Biochemist: How does a binder grip a surface made mostly of charge? This helical site on EspC, an excreted virulence factor, has a cluster of arginines, a cluster of carboxylates and little hydrophobic surface between them.

The target sequence is MTSREIRIPLDEAVTVLQDLNEFVVSLDRLGSRMASGTADEHTVGTFVLDWDVARRLSRARRFISVALDAQLSEEENAEIDALCDEGRFYGDESER

The starting minibinder, of 87 residues, is SPVRYSAKDLELARQFRELVGEAGRREAIEAFLEAFAVSDSFEEFYAEARRRNPVFAKPELRGVLKQLFERGVYNYLVSQVRRLLEL

Structural biologist: Charged groups shed water reluctantly, so a binder must offer something in return. Every structure and binding effect we discuss is computed, not measured. Residues belong to the binder unless we assign them to the target, and each mutant is built on and compared with the incumbent, the best design so far.

Biochemist: Val3 grazes target Asp81 and Asp85, Asp40 forms salt bridges with target Arg55, Arg59 and Arg62, and Leu77 rests against target Arg61, Ser65, Asp81 and Cys84. True or false: the loop mutations p.Val3Glu, p.Asp40Glu and p.Leu77Ser cost binding.

Structural biologist: True, predicted binding falls, and no reliable pose emerges. Serine may leave leucine's space unfilled, but the mutations' effects can't be separated.

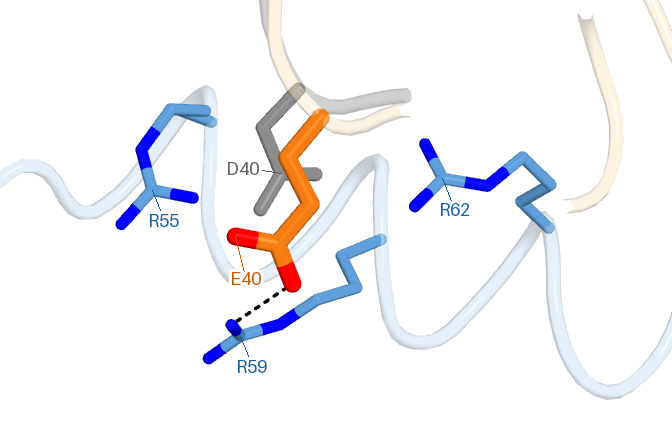
The p.Asp40Glu site, with the old side chain gray, the new one orange, and target Arg55, Arg59 and Arg62 blue. Dashes in these pictures mark polar contacts in a single prediction; the discussion ignores those that don't recur across predictions.

Biochemist: Phe36, in helix 2, leans on target Arg62. Is p.Phe36Asp with p.Leu77His bad news for binding?

Structural biologist: Yes, very bad in the prediction, which can't place the binder with confidence. Losing an aromatic ring against arginine may contribute.

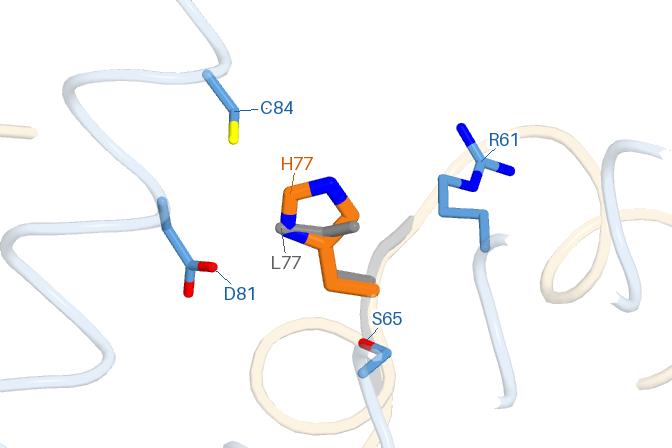
Mutation p.Leu77His beside target Arg61, Ser65, Asp81 and Cys84.

Biochemist: Tyr76 skims target Arg61, while Ser79 and Gln80 hydrogen-bond to target Asp81 and Asp85, respectively. After p.Tyr76Glu, p.Ser79Asp and p.Gln80Ile, how well does it bind?

Structural biologist: Far less well, by prediction, and the pose is uncertain. Removing hydrogen-bond donors and adding negative charge probably suits this acidic patch poorly.

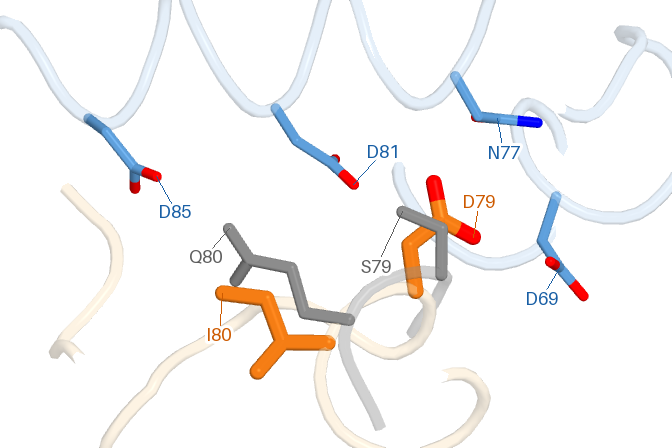
Mutations p.Ser79Asp and p.Gln80Ile, overlaid on the incumbent's pose, with target Asp69, Asn77, Asp81 and Asp85.

Biochemist: In helix 4, Val73 makes backbone hydrogen bonds with target Ser58 and Arg61. Would you expect p.Val73Asn with p.Ser79Asn to destabilise the complex?

Structural biologist: Yes, it is predicted to be less stable. There are no dependable contacts to explain why.

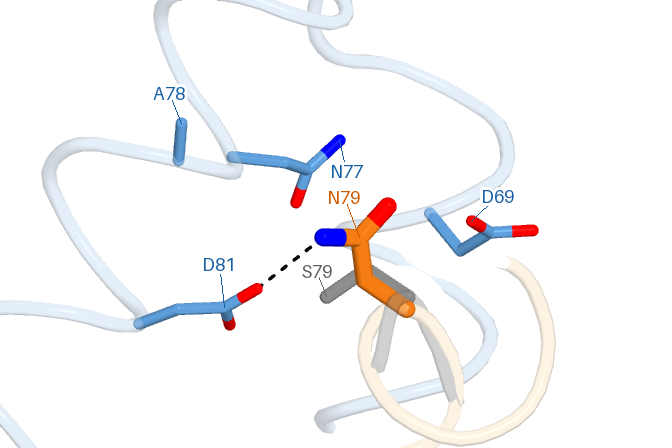
Mutation p.Ser79Asn near target Asp69, Asn77, Ala78 and Asp81.

Biochemist: Tell me what p.Val73Ala with p.Leu77Tyr, both at positions touching target Arg61, does to affinity.

Structural biologist: It sharply lowers predicted affinity, leaving no convincing pose. Tyrosine might be too long for position 77, though alanine could share the blame.

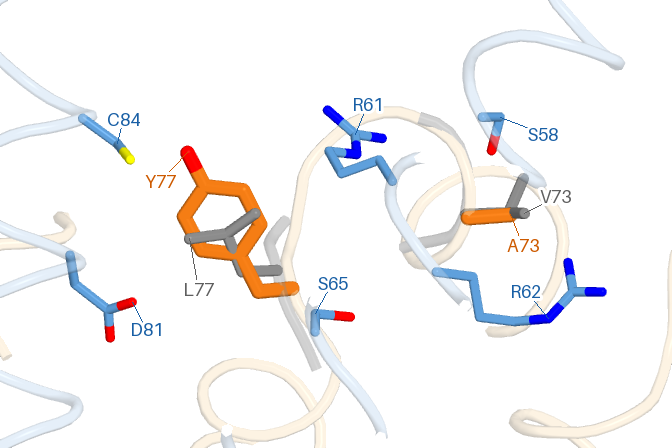
Mutations p.Leu77Tyr and p.Val73Ala among target Ser58, Arg61, Arg62, Ser65, Asp81 and Cys84.

Biochemist: In helix 5, Val78 sits against target Ser65, Val66 and Asp69, and Ser79 against target Asn77. Classify p.Val73Phe, p.Val78Phe and p.Ser79Tyr together: enhancing, neutral or detrimental?

Structural biologist: Enhancing, as modelled, so this mutant becomes the incumbent. Phe73 lies across target Arg55, Ser58 and Arg59, Phe78 keeps valine's partners, and Tyr79 meets target Asn77. Position 79 loses its hydrogen bond, and Gln80 switches its own from target Asp85 to Asp81. The rings plausibly bury more surface, but none earns individual credit.

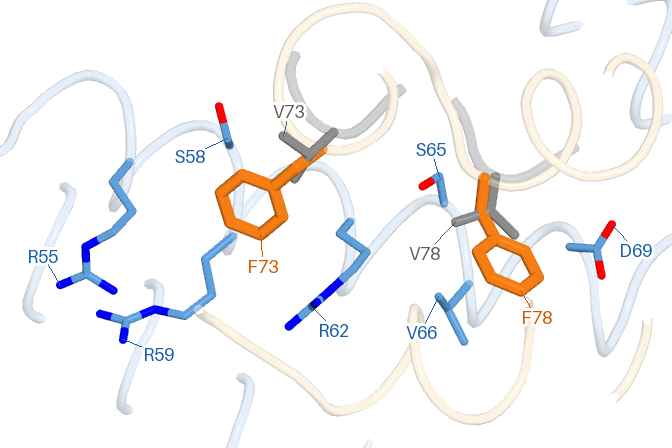
Mutations p.Val73Phe and p.Val78Phe with target Arg55, Ser58, Arg59, Arg62, Ser65, Val66 and Asp69.

Biochemist: Ala37 touches target Val66, and Arg82 pairs with target Asp69. True or false: p.Ala37Ser, p.Phe73Leu and p.Arg82Lys weaken binding.

Structural biologist: True, the predicted loss is large, with no trustworthy pose. These mutations look conservative, yet they remove a nonpolar patch, a flat ring and a guanidinium group, any of which may matter.

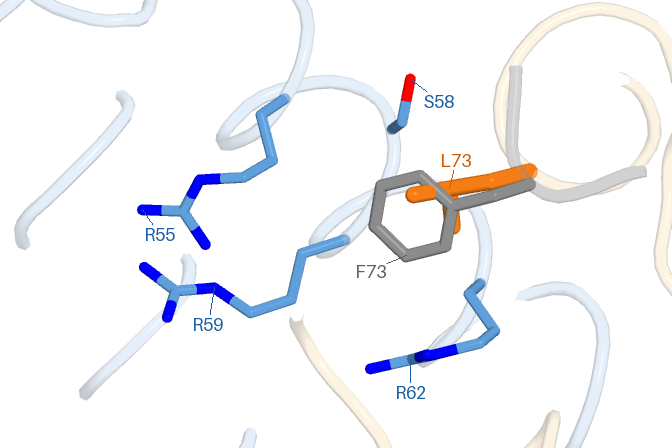
Mutation p.Phe73Leu beside target Arg55, Ser58, Arg59 and Arg62.

Biochemist: Val38 only brushes target Arg62. Is p.Val38Ile with p.Phe73Tyr bad news?

Structural biologist: Neither good nor bad: predicted binding is about the same, and the incumbent stays. Ile38 remains peripheral. Tyr73 keeps the ring contacts and adds a hydrogen bond to the backbone of target Arg55, perhaps only repaying the cost of displacing water.

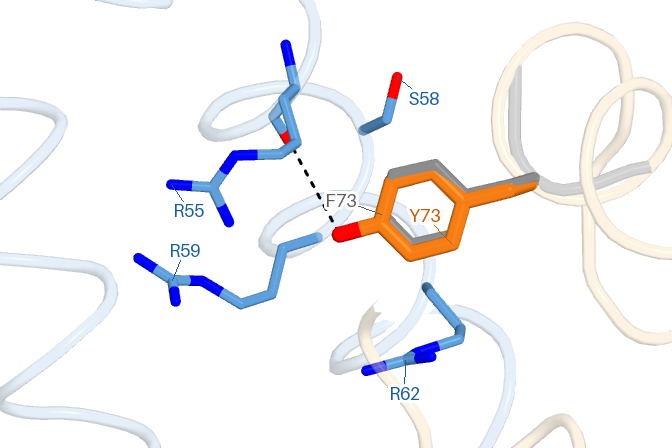
Mutation p.Phe73Tyr beside target Arg55, Ser58, Arg59 and Arg62.

Biochemist: Val3 hardly reaches target Asp81, whereas Arg82 has its salt bridge. How well does it bind after p.Val3Ala and p.Arg82Glu?

Structural biologist: Much less well is the expectation. The pose is unresolved, but reversing the charge opposite target Asp69 would plausibly turn attraction into repulsion.

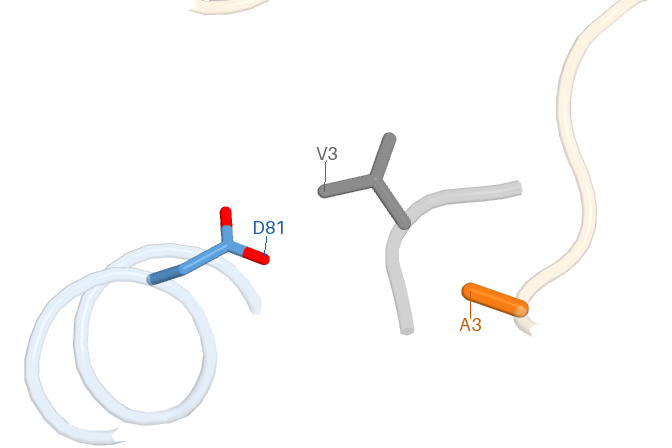
Mutation p.Val3Ala, overlaid on the incumbent's pose, near target Asp81.

Biochemist: Asn75 lightly touches target Arg61. Would p.Phe73Leu with p.Asn75Asp destabilise the complex?

Structural biologist: Yes, severely in the prediction, with no clear placement. Both Leu73 mutants fare badly, suggesting that the ring matters against the target's arginines, although neither isolates it.

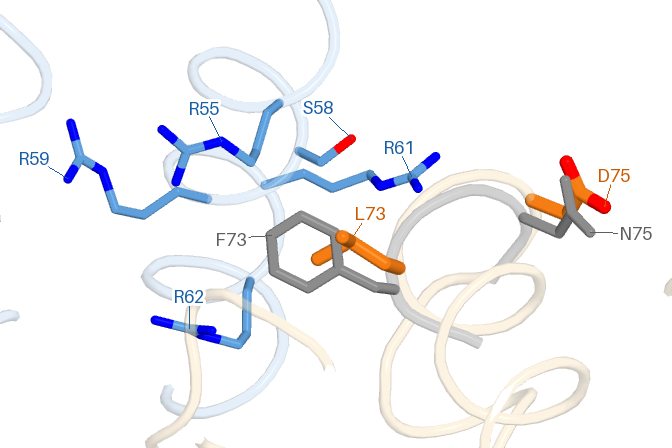
Mutations p.Phe73Leu and p.Asn75Asp with target Arg55, Ser58, Arg59, Arg61 and Arg62.

Biochemist: Arg83 forms a salt bridge with target Asp81. What does p.Ala37Ser with p.Arg83Pro do to affinity?

Structural biologist: Computed affinity drops steeply, and the docking is uncertain. Proline removes the charge and may distort helix 5, while Ser37 again puts a hydroxyl where target Val66 meets the binder.

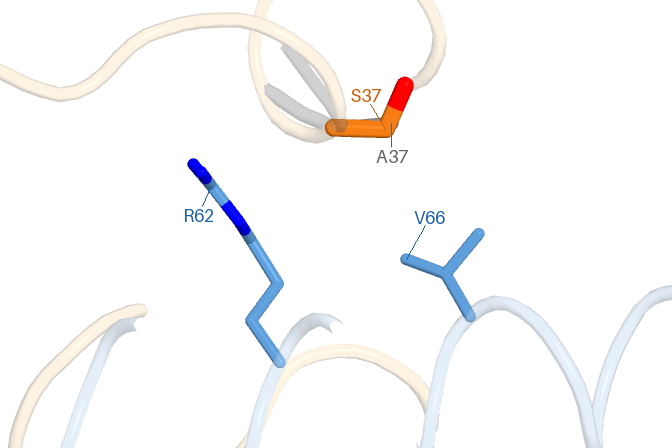
Mutation p.Ala37Ser, overlaid on the incumbent's pose, with target Arg62 and Val66.

Biochemist: Ser1 grazes target Asp85, and Phe78 covers target Ser65, Val66 and Asp69. Is p.Ser1Leu with p.Phe78Trp enhancing, neutral or detrimental?

Structural biologist: Strongly detrimental, as modelled. Leu1 stays marginal. Trp78 additionally reaches target Arg62, but Ala37 loses contact with target Val66, so the larger ring may crowd helix 2 away.

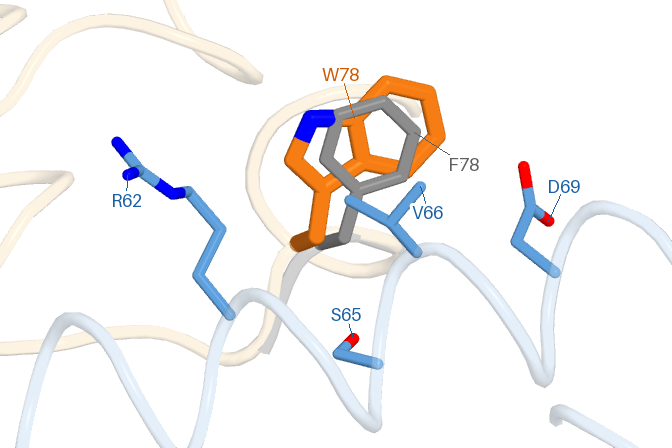
Mutation p.Phe78Trp against target Arg62, Ser65, Val66 and Asp69.

Biochemist: Phe36 rests on target Arg62, and Asp40 pairs with target Arg59 and Arg62. True or false: p.Phe36Tyr, p.Asp40Asn and p.Phe73Tyr cost binding.

Structural biologist: True, predicted binding declines. Tyr36 keeps only a backbone hydrogen bond, Asn40 trades the salt bridges for a hydrogen bond to target Arg62, and Tyr73 also touches that arginine. Since Tyr73 is tolerated in another mutant, I suspect the lost charge or the lost packing at 36.

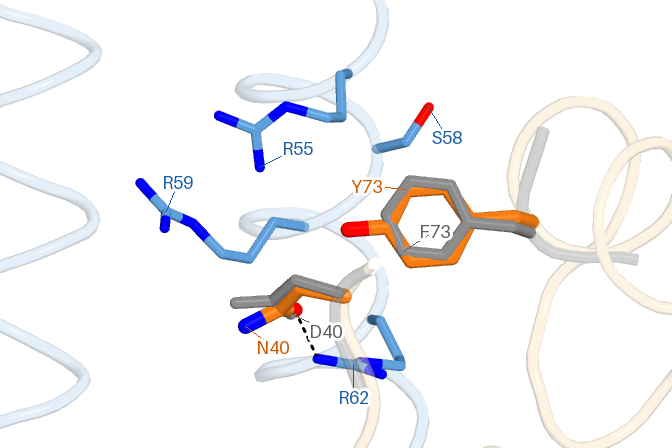
Mutations p.Phe73Tyr and p.Asp40Asn with target Arg55, Ser58, Arg59 and Arg62.

Biochemist: Loop residue Ser39 makes a backbone hydrogen bond with target Arg62. Is p.Ser39Asp with p.Phe78Tyr bad news?

Structural biologist: No, the prediction is good news, and this becomes the incumbent. Both positions keep their contacts, and Arg82 gains a salt bridge with target Glu74. Asp39 may complement the target's arginines, while Tyr78 may suit its partly polar surroundings.

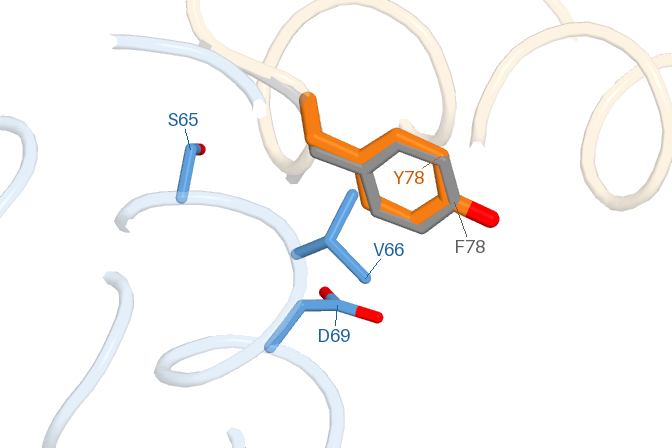
Mutation p.Phe78Tyr against target Ser65, Val66 and Asp69.

Biochemist: Tyr79 now hydrogen-bonds to target Glu74 and lies along target Asn77, Ala78 and Asp81. After p.Ala37Leu, p.Asp40Ser and p.Tyr79Phe, how well does it bind?

Structural biologist: It is expected to bind far less well, and has no credible pose. Crowding at target Val66, lost salt bridges or the missing hydroxyl could each contribute.

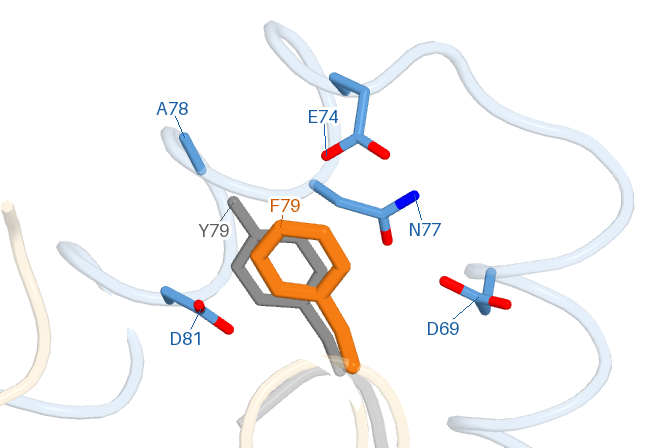
Mutation p.Tyr79Phe near target Asp69, Glu74, Asn77, Ala78 and Asp81.

Biochemist: Phe73 spans the target's arginine patch, and Tyr78 covers target Val66. Would you expect p.Phe73Ala with p.Tyr78Arg to destabilise the complex?

Structural biologist: Yes, predicted stability falls greatly, and the new contacts can't be assigned. Removing both rings probably sacrifices much of the packing.

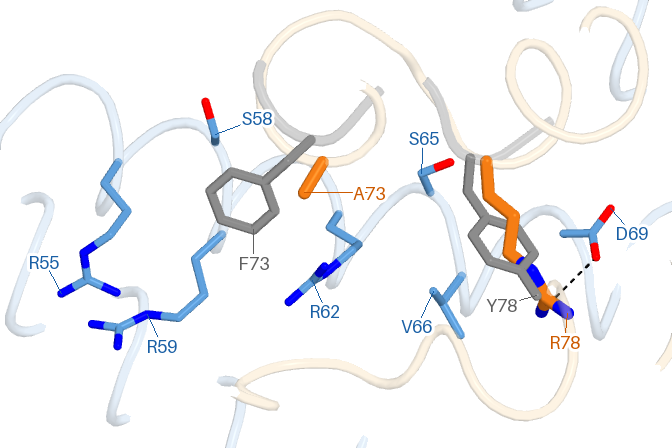
Mutations p.Tyr78Arg and p.Phe73Ala with target Arg55, Ser58, Arg59, Arg62, Ser65, Val66 and Asp69.

Biochemist: Tyr74 lies against target Ala54, Arg55 and Ser58, and Leu77 now against target Arg61 and Cys84. Tell me what p.Tyr74Leu with p.Leu77His does to affinity.

Structural biologist: It raises predicted affinity, and both mutations are kept. Leu74 still touches target Ala54 and Arg55. His77 rests against target Arg61 and hydrogen-bonds to target Ser65 and Asp81, which may outweigh the loss of Arg83's salt bridge. His77 also appears in the poor mutant carrying p.Phe36Asp, so a losing combination doesn't condemn each member.

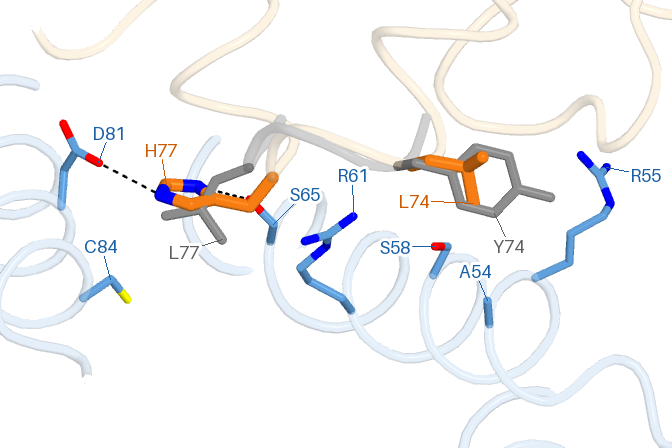
Mutations p.Tyr74Leu and p.Leu77His with target Ala54, Arg55, Ser58, Arg61, Ser65, Asp81 and Cys84.

Biochemist: Which design is best overall?

Structural biologist: That one, predicted to bind far better than the start. It carries p.Ser39Asp, p.Val73Phe, p.Tyr74Leu, p.Leu77His, p.Val78Tyr and p.Ser79Tyr.

Its sequence is SPVRYSAKDLELARQFRELVGEAGRREAIEAFLEAFAVDDSFEEFYAEARRRNPVFAKPELRGVLKQLFERGFLNYHYYQVRRLLEL

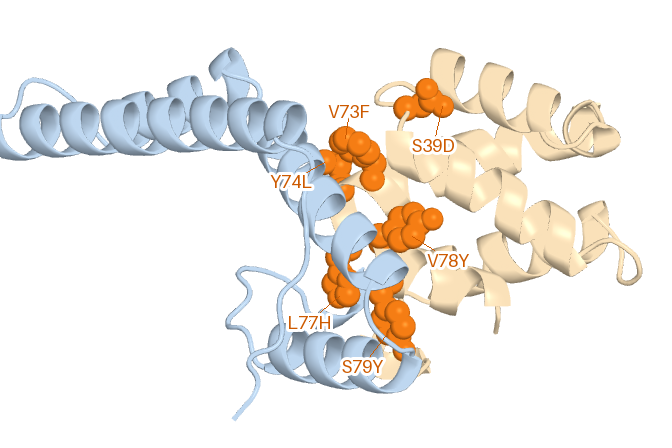
The whole final complex, with the target pale blue, the binder pale orange and side chains that differ from the start as orange spheres.

Biochemist: So what does this target want from a binder?

Structural biologist: The predictions favor matched charges around aromatic packing. Asp40 faces target Arg59 and Arg62, while Arg82 faces target Asp69 and Glu74. Phe36 and either phenylalanine or tyrosine at 73 cover the target's arginines, and small Ala37 joins Tyr78 over target Val66. His77, Tyr79 and Gln80 offer hydrogen bonds to the acidic patch, and leucine suffices at 74.

They disfavor acids at 79 or 82, losing the charge at 40, removing the rings at 36, 73 or 78, tryptophan at 78 and proline in helix 5. Every mutant combines mutations, so each of these preferences remains an inference.